# Editing a minibinder against Immunity protein 53

The target, Immunity protein 53 from Bradyrhizobium (possibly one domain of it): MGYADADPPYKLQDVGDVLERLERWYAAQCNGDWEHTYGITIETLDNPGWNFKVELRDTYLSGRTFEEVAEPQSSDHRKFFHCRVKDDVFAGACPPDRLGEVISIFLRGAETRSAEQIEKLAR

The starting binder, 85 residues long: QSIAERAREQLKQIRALRKKATGDKREFLEAFENIMAQALARGASDSYLSKLSKLYDEMEKKYKGLGEKEIKKFAKELLKIYKSQ

Modelled complex:
């Protein structure tokens, strides 16, 4: 298993910094209402690792199906990795050096566009 | 004020209007709200945000008289902008 230095293929313009993108997403949800009821949780796990959660209720992401990502279970409890959406919560769990990857999976889903609603109205 | 900051202020206005609206107005405002929120979340270009912001300003000026025909016209313009990115 590698945390190894894969060459980052990103242009900053194409993908942006993961933290900056998460901040931008969060700021876009802050409307004087959502941020007082819902939010984002980042916490450490005893494995060790990270738990990352985003409450999607009352956002444009509510009710969307995100691609579930899960790596096969390992006898090494330090090698878990999974992300999914359940009950309008995006939840990911990962080893200590993969938090950016979990956040990137969330952001990929959140940045996926849907025109269905506006197409119906424009007909 | 940056275009992103202006768009965020407009998003709050759209949400406030949507909460009071019913029928086709509510559906249109929800679609506009979702497109603008997603654009802000994606870090869309200033040019794209400016197009959305200008369309919101035009809609707001006509909001009290906004009927089914006008909603459809604005929806077509919004879709055109959406597809332009």
């Amino acid at each position: 298993m590698g945390y190894a230095d894969a060459d980052p293929p990103y242009k900053l313009q194409d993908v942006g910094d993961v933290l900056e993108r998460l901040e931008r997403w969060y700021a876009a949800q802050c409307n004087g209402d959502w941020e007082h009821t819902y939010g984002i949780t980042i916490e450490t796990l005893d494995n060790p690792g990270w738990n990352f959660k985003v409450e999607l209720r009352d956002t444009y992401l509510s009710g969307r199906t995100f691609e579930e990502v899960a790596e096969p279970q390992s006898s090494d409890h330090r090698k878990f990795f999974h992300c999914r959406v359940k009950d309008d919560v995006f939840a990911g769990a990962c080893p200590p050096d993969r938090l950016g990857e979990v956040i990137s999976i969330f952001l990929r889903g959140a940045e996926t566009r849907s025109a269905e609603q506006i197409e119906k109205l424009a007909r | 004020q940056s275009i992103a900051e202006r768009a965020r202020e407009q998003l709050k206005q759209i949400r406030a209007l949507r909460k009071k609206a019913t029928g086709d107005k509510r559906e249109f405002l929800e679609a506009f709200e979702n497109i603008m929120a997603q654009a802000l979340a994606r870090g869309a270009s200033d040019s794209y945000l400016s197009k959305l912001s200008k369309l919101y300003d035009e809609m707001e000026k006509k909001y009290k008289g906004l009927g089914e025909k006008e909603i459809k016209k604005f929806a077509k313009e919004l879709l055109k902008i959406y597809k332009s990115q």

Initially, binder helix 1 meets the target loop at N31 and D33. Helix 2 crosses target R24, W25 and Y60 and reaches Q117 and I118, while helix 4 follows target R113 to R123.

All structures and binding effects here are inferred by computation, not observed. Each round edits the best design so far, called the reference, and is compared with it.

## Helix 1 and target R24

Round 1 changes R to D at position 8, and the design is predicted to bind more tightly. The arginine only grazed target A27, whereas the aspartate forms a salt bridge with target R24. The binder resettles, giving up its N31 and D33 contacts, and its R18 gains a hydrogen bond to the target's A28 backbone. Complementary charge probably helps, and D8 enters the reference.

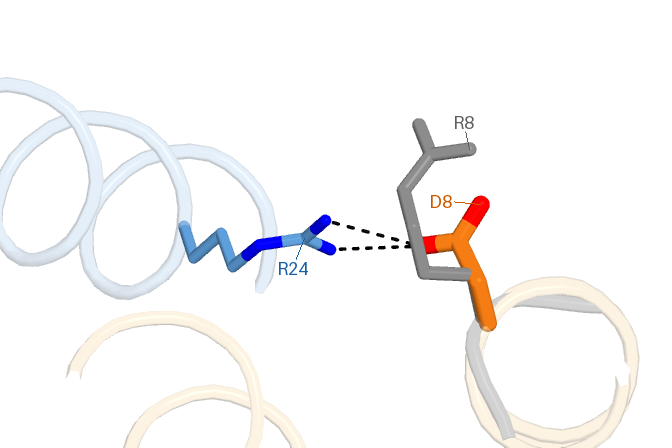
R to D at position 8 beside target R24, with the old binder laid onto the new pose, the old side chain gray, the new one orange and target residues blue. Dashes in these pictures mark polar contacts in a single prediction; a bond that most other predictions lack is treated as absent in the text.

Round 2, D to A at position 8, ranks lower. Alanine cannot pair with target R24 and finds no lasting contact. The binder moves and loses the R18 hydrogen bond too. This supports a role for the carboxylate beyond simply removing arginine, and D8 stays.

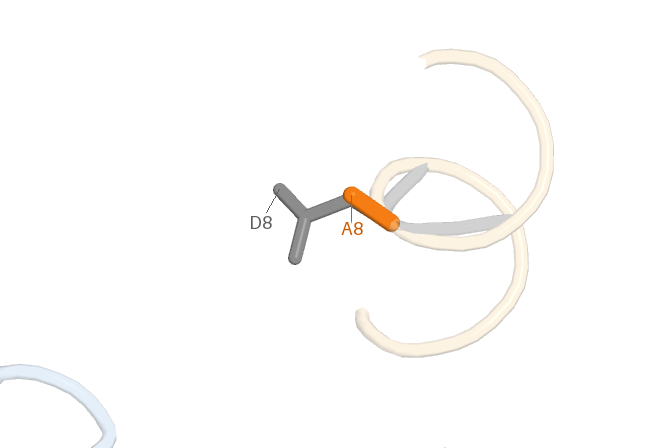
D to A at position 8, with the old binder laid onto the new pose and no target residue near enough to draw.

## Helix 4 and the target's last helix

In round 3, A to V at position 75 is predicted to impair binding severely. Alanine rests against target L121 and A122. Valine reaches I118 as well, but binder F28 loses both I118 and L121. The branched side chain may be crowding a snug fit.

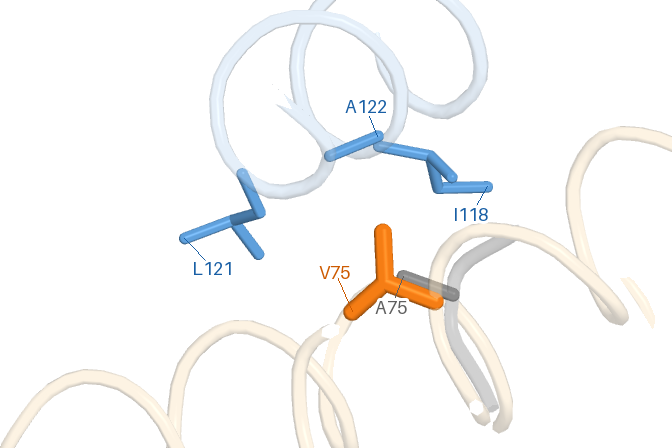
A to V at position 75, with target I118, L121 and A122.

Round 4 tries L to R at position 79, which ranks far lower. Leucine lies against target I118 and E119. Arginine keeps I118, adds A122 and forms a salt bridge with E119. That ion pair apparently cannot make up for placing a charge beside hydrophobic I118.

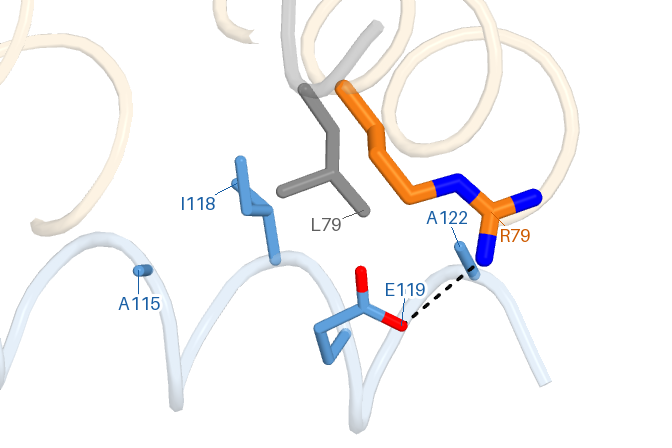
L to R at position 79, with target A115, I118, E119 and A122.

With A to G at position 75 in round 5, the design is much less likely to bind, by the model. No reliable binding arrangement emerges, so there are no new contacts to read. Glycine removes the methyl group facing target L121 and A122 and may loosen the helix. Alanine seems to be the size that fits, and it stays.

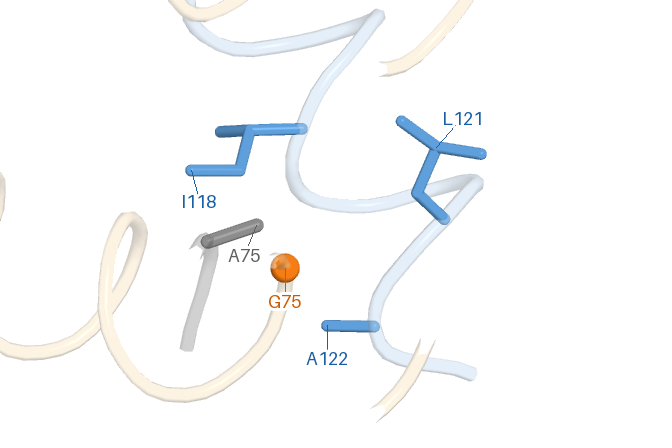
A to G at position 75, with target I118, L121 and A122.

## Helix 2 and neighbouring Y82

Round 6, L to Q at position 40, leaves predicted binding essentially unchanged. Leucine brushes target R24, and glutamine hydrogen-bonds to it. Such a bond may be worth little more than the bonds to water it replaces. The reference keeps leucine.

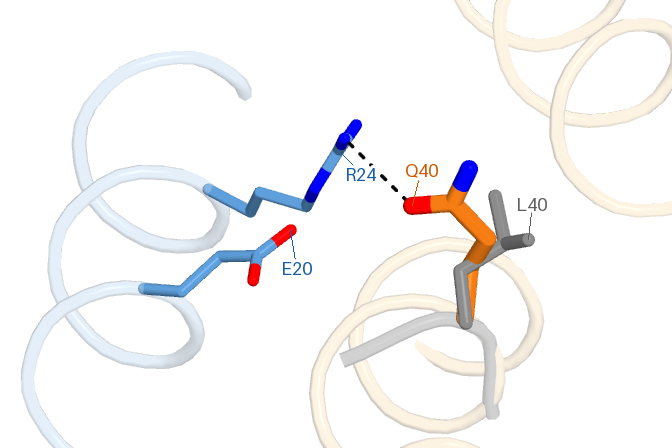
L to Q at position 40, with target E20 and R24.

Round 7 makes A to I at position 41, and the design is predicted to bind far more weakly. Alanine sits against target E20 and R21, whereas isoleucine meets W25 in a displaced binder that has lost the salt bridge from D8 to target R24. There is probably too little room for the larger side chain.

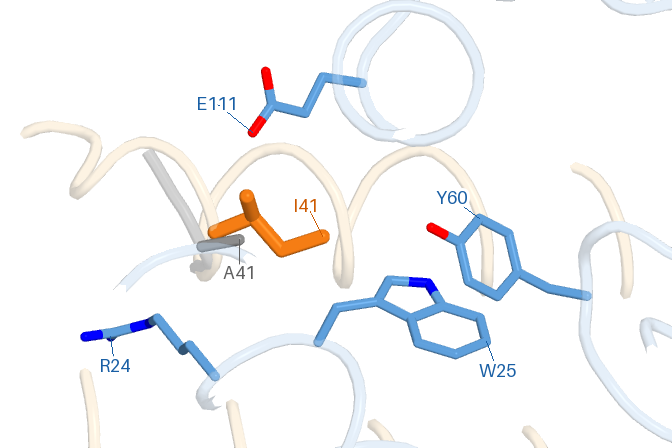
A to I at position 41, with the old binder laid onto the new pose and target R24, W25, Y60 and E111.

N to Y at position 34, in round 8, is greatly inferior by the score. Tyrosine keeps asparagine's contact with target Y60 and adds S114. However, the binder repositions, and its D8 salt bridge and R18 hydrogen bond both break. The ring may not fit the original arrangement.

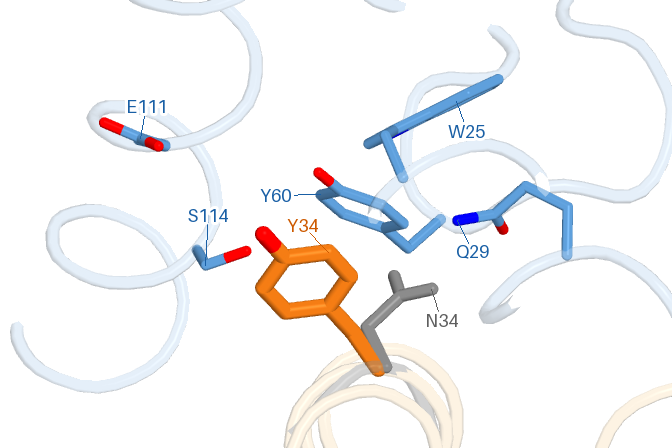
N to Y at position 34, with the old binder laid onto the new pose and target W25, Q29, Y60, E111 and S114.

Round 9 changes I to R at position 35 and ranks much lower. Isoleucine only skims target I118, while arginine forms a salt bridge with E111. Meanwhile, binder F28 loses I118 and binder Q38 loses its hydrogen bond to the target's R21 backbone. A long, charged side chain seems to disturb its neighbours here.

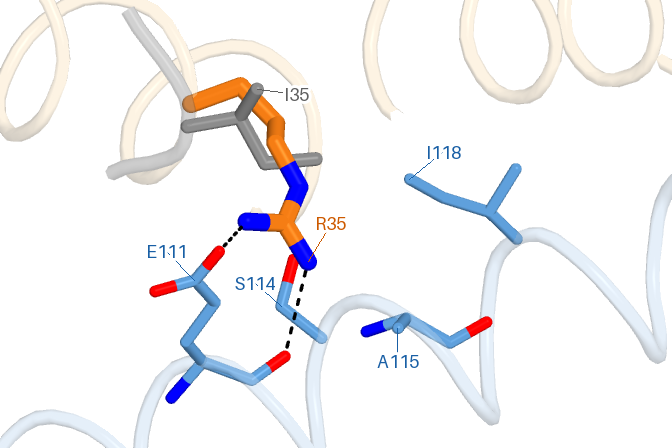
I to R at position 35, with target E111, S114, A115 and I118.

In round 10, Y to S at position 82 is predicted to weaken binding sharply. On helix 4, the tyrosine covers target E111 and A115, while serine keeps no consistent contact. The Q38 bond to the target's R21 backbone also goes. Losing the ring's broad surface is the likely cost.

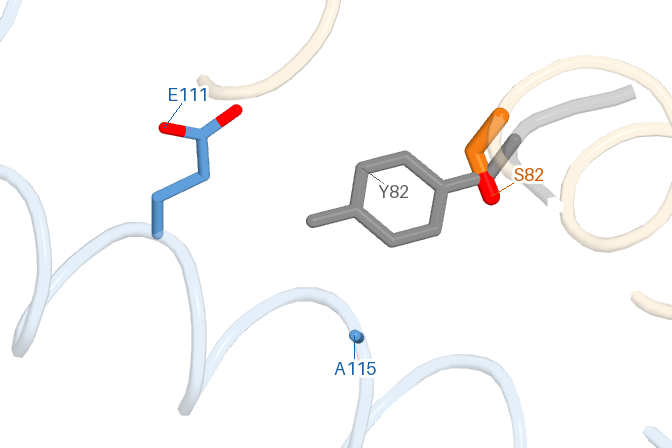
Y to S at position 82, with target E111 and A115.

Round 11, N to D at position 34, makes the design far less likely to bind, by the model. Aspartate still touches target Y60 and adds a hydrogen bond to S114, but the binder again moves and loses its D8 and R18 interactions. Since aspartate matches asparagine in size, charge is the suspect, perhaps through repulsion from target E111. Both results here suggest a need for something compact and neutral.

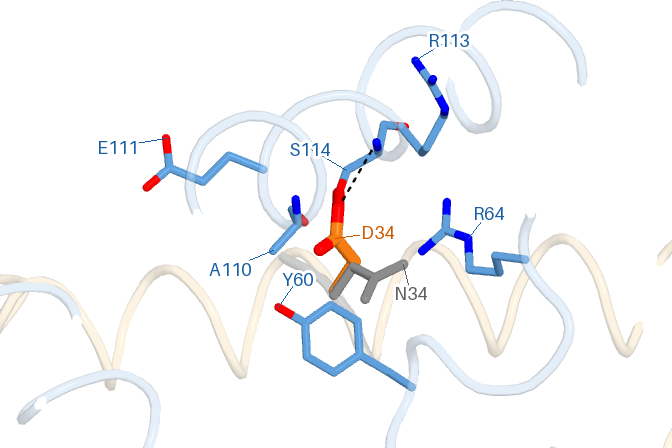
N to D at position 34, with the old binder laid onto the new pose and target Y60, R64, A110, E111, R113 and S114.

## Around target E20 to C30

Round 12 brings R to K at position 15, which is superior by the score. Both helix 1 side chains merely graze target A27, so the local contacts don't explain the gain. Elsewhere, binder E30 gains a hydrogen bond to target Q117 and binder I71 meets L121, while binder F28 and A31 leave I118. K15 joins the reference.

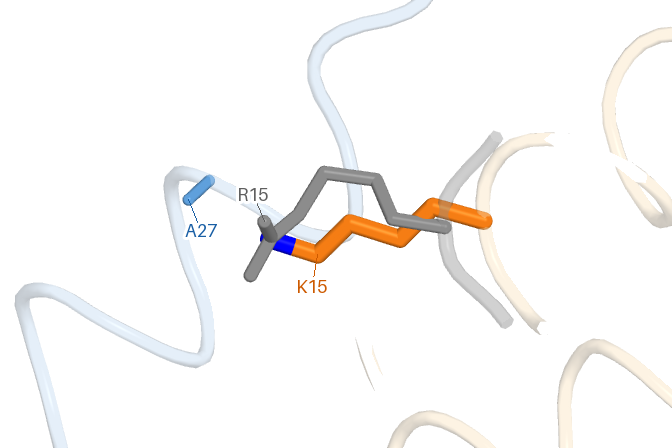
R to K at position 15, with target A27.

In round 13, A to G at position 41 is predicted to improve binding. Alanine pressed against target E20 and R21, while glycine only lightly touches these, D17 and R24. Binder K15 now hydrogen-bonds to the backbone of target A28 and C30, and binder R42 reaches R21. Together with the isoleucine result, this suggests that less bulk lets helix 2 seat better. G41 is carried forward.

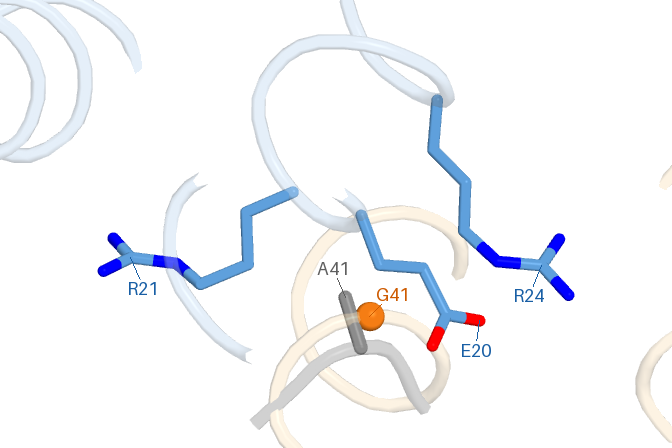
A to G at position 41, with target E20, R21 and R24.

## Facing target S114 to L121

Round 14, K to R at position 83, ranks about level. Lysine hardly contacts target E119, and arginine forms a salt bridge with it. Near the end of helix 4, water probably screens such a pair. The reference keeps lysine.

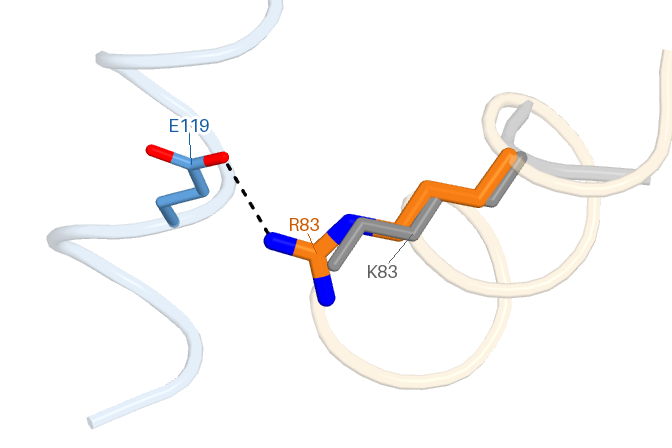
K to R at position 83, with target E119.

With A to L at position 31 in round 15, the design is predicted to bind much more weakly. Alanine on helix 2 nestles against target S114 and Q117. Leucine trades S114 for I118 and L121, but binder D24 loses L121 and binder E30 loses Y60. The extra bulk probably pushes neighbouring contacts apart.

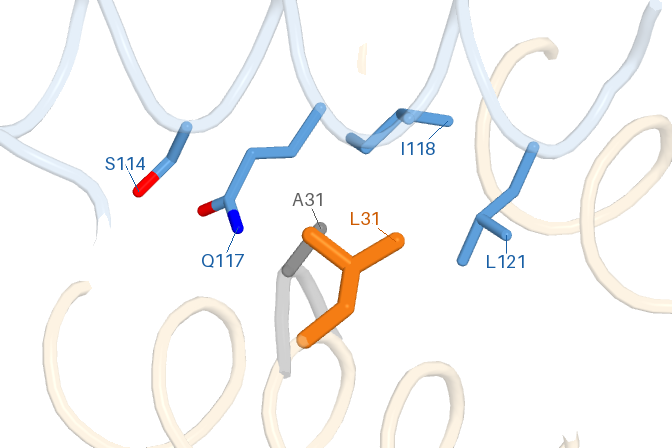
A to L at position 31, with target S114, Q117, I118 and L121.

Round 16 tries F to L at position 28 and is far inferior by the score. Both side chains touch target L121, yet binder A31 loses S114 and binder Q38 loses its hydrogen bonds to R21. The aromatic ring may help position helix 2 in a way leucine cannot.

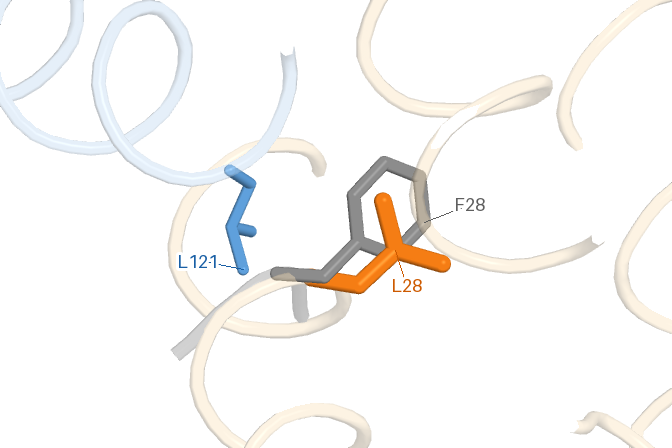
F to L at position 28, with the old binder laid onto the new pose and target L121.

In round 17, D to N at position 24 makes no appreciable difference to predicted binding. Either side chain lies against target L121, so the charge seems unimportant, although binder K15 loses its bond to the target's A28 backbone. The reference keeps aspartate.

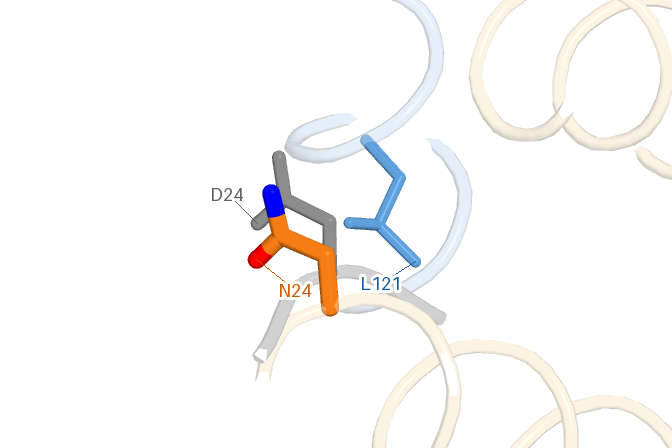
D to N at position 24, with target L121.

## What the target wants from a binder

The best design comes from round 13 and carries D8, K15 and G41. It ranks far higher than the start, with a confidently predicted interface.

Its sequence: QSIAERADEQLKQIKALRKKATGDKREFLEAFENIMAQALGRGASDSYLSKLSKLYDEMEKKYKGLGEKEIKKFAKELLKIYKSQ

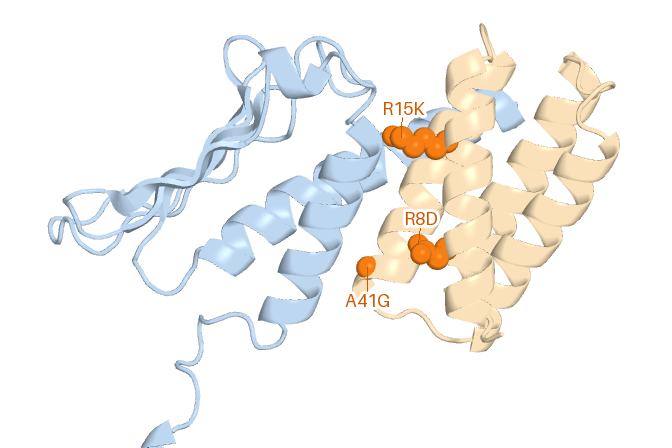
The final complex, with the target pale blue, the binder pale orange and side chains that differ from the start as orange spheres.

The predictions favor a close, largely hydrophobic fit along the target's last helix. On the binder, that means aromatic F28 against L121, leucine at 79 against I118, and the ring of Y82 over E111 and A115. Alanine suits positions 31 and 75, and isoleucine is preferred to arginine at 35.

Across the rest of the site, they favor an acidic side chain at binder position 8 to pair with target R24, and lysine at 15, which ends up bonding to the target backbone at A27, A28 and C30. Position 34 calls for compact, neutral asparagine beside target Y60, and position 41 for glycine beside target E20 and R21. Binder positions 24, 40 and 83 tolerate the replacements tried.

The predictions argue against extra bulk at 31, 34, 41 and 75, against trimming 28, 75 or 82, and against the charges tried at 34, 35 and 79. A new salt bridge or hydrogen bond is not enough by itself, especially when the surrounding contacts suffer for it.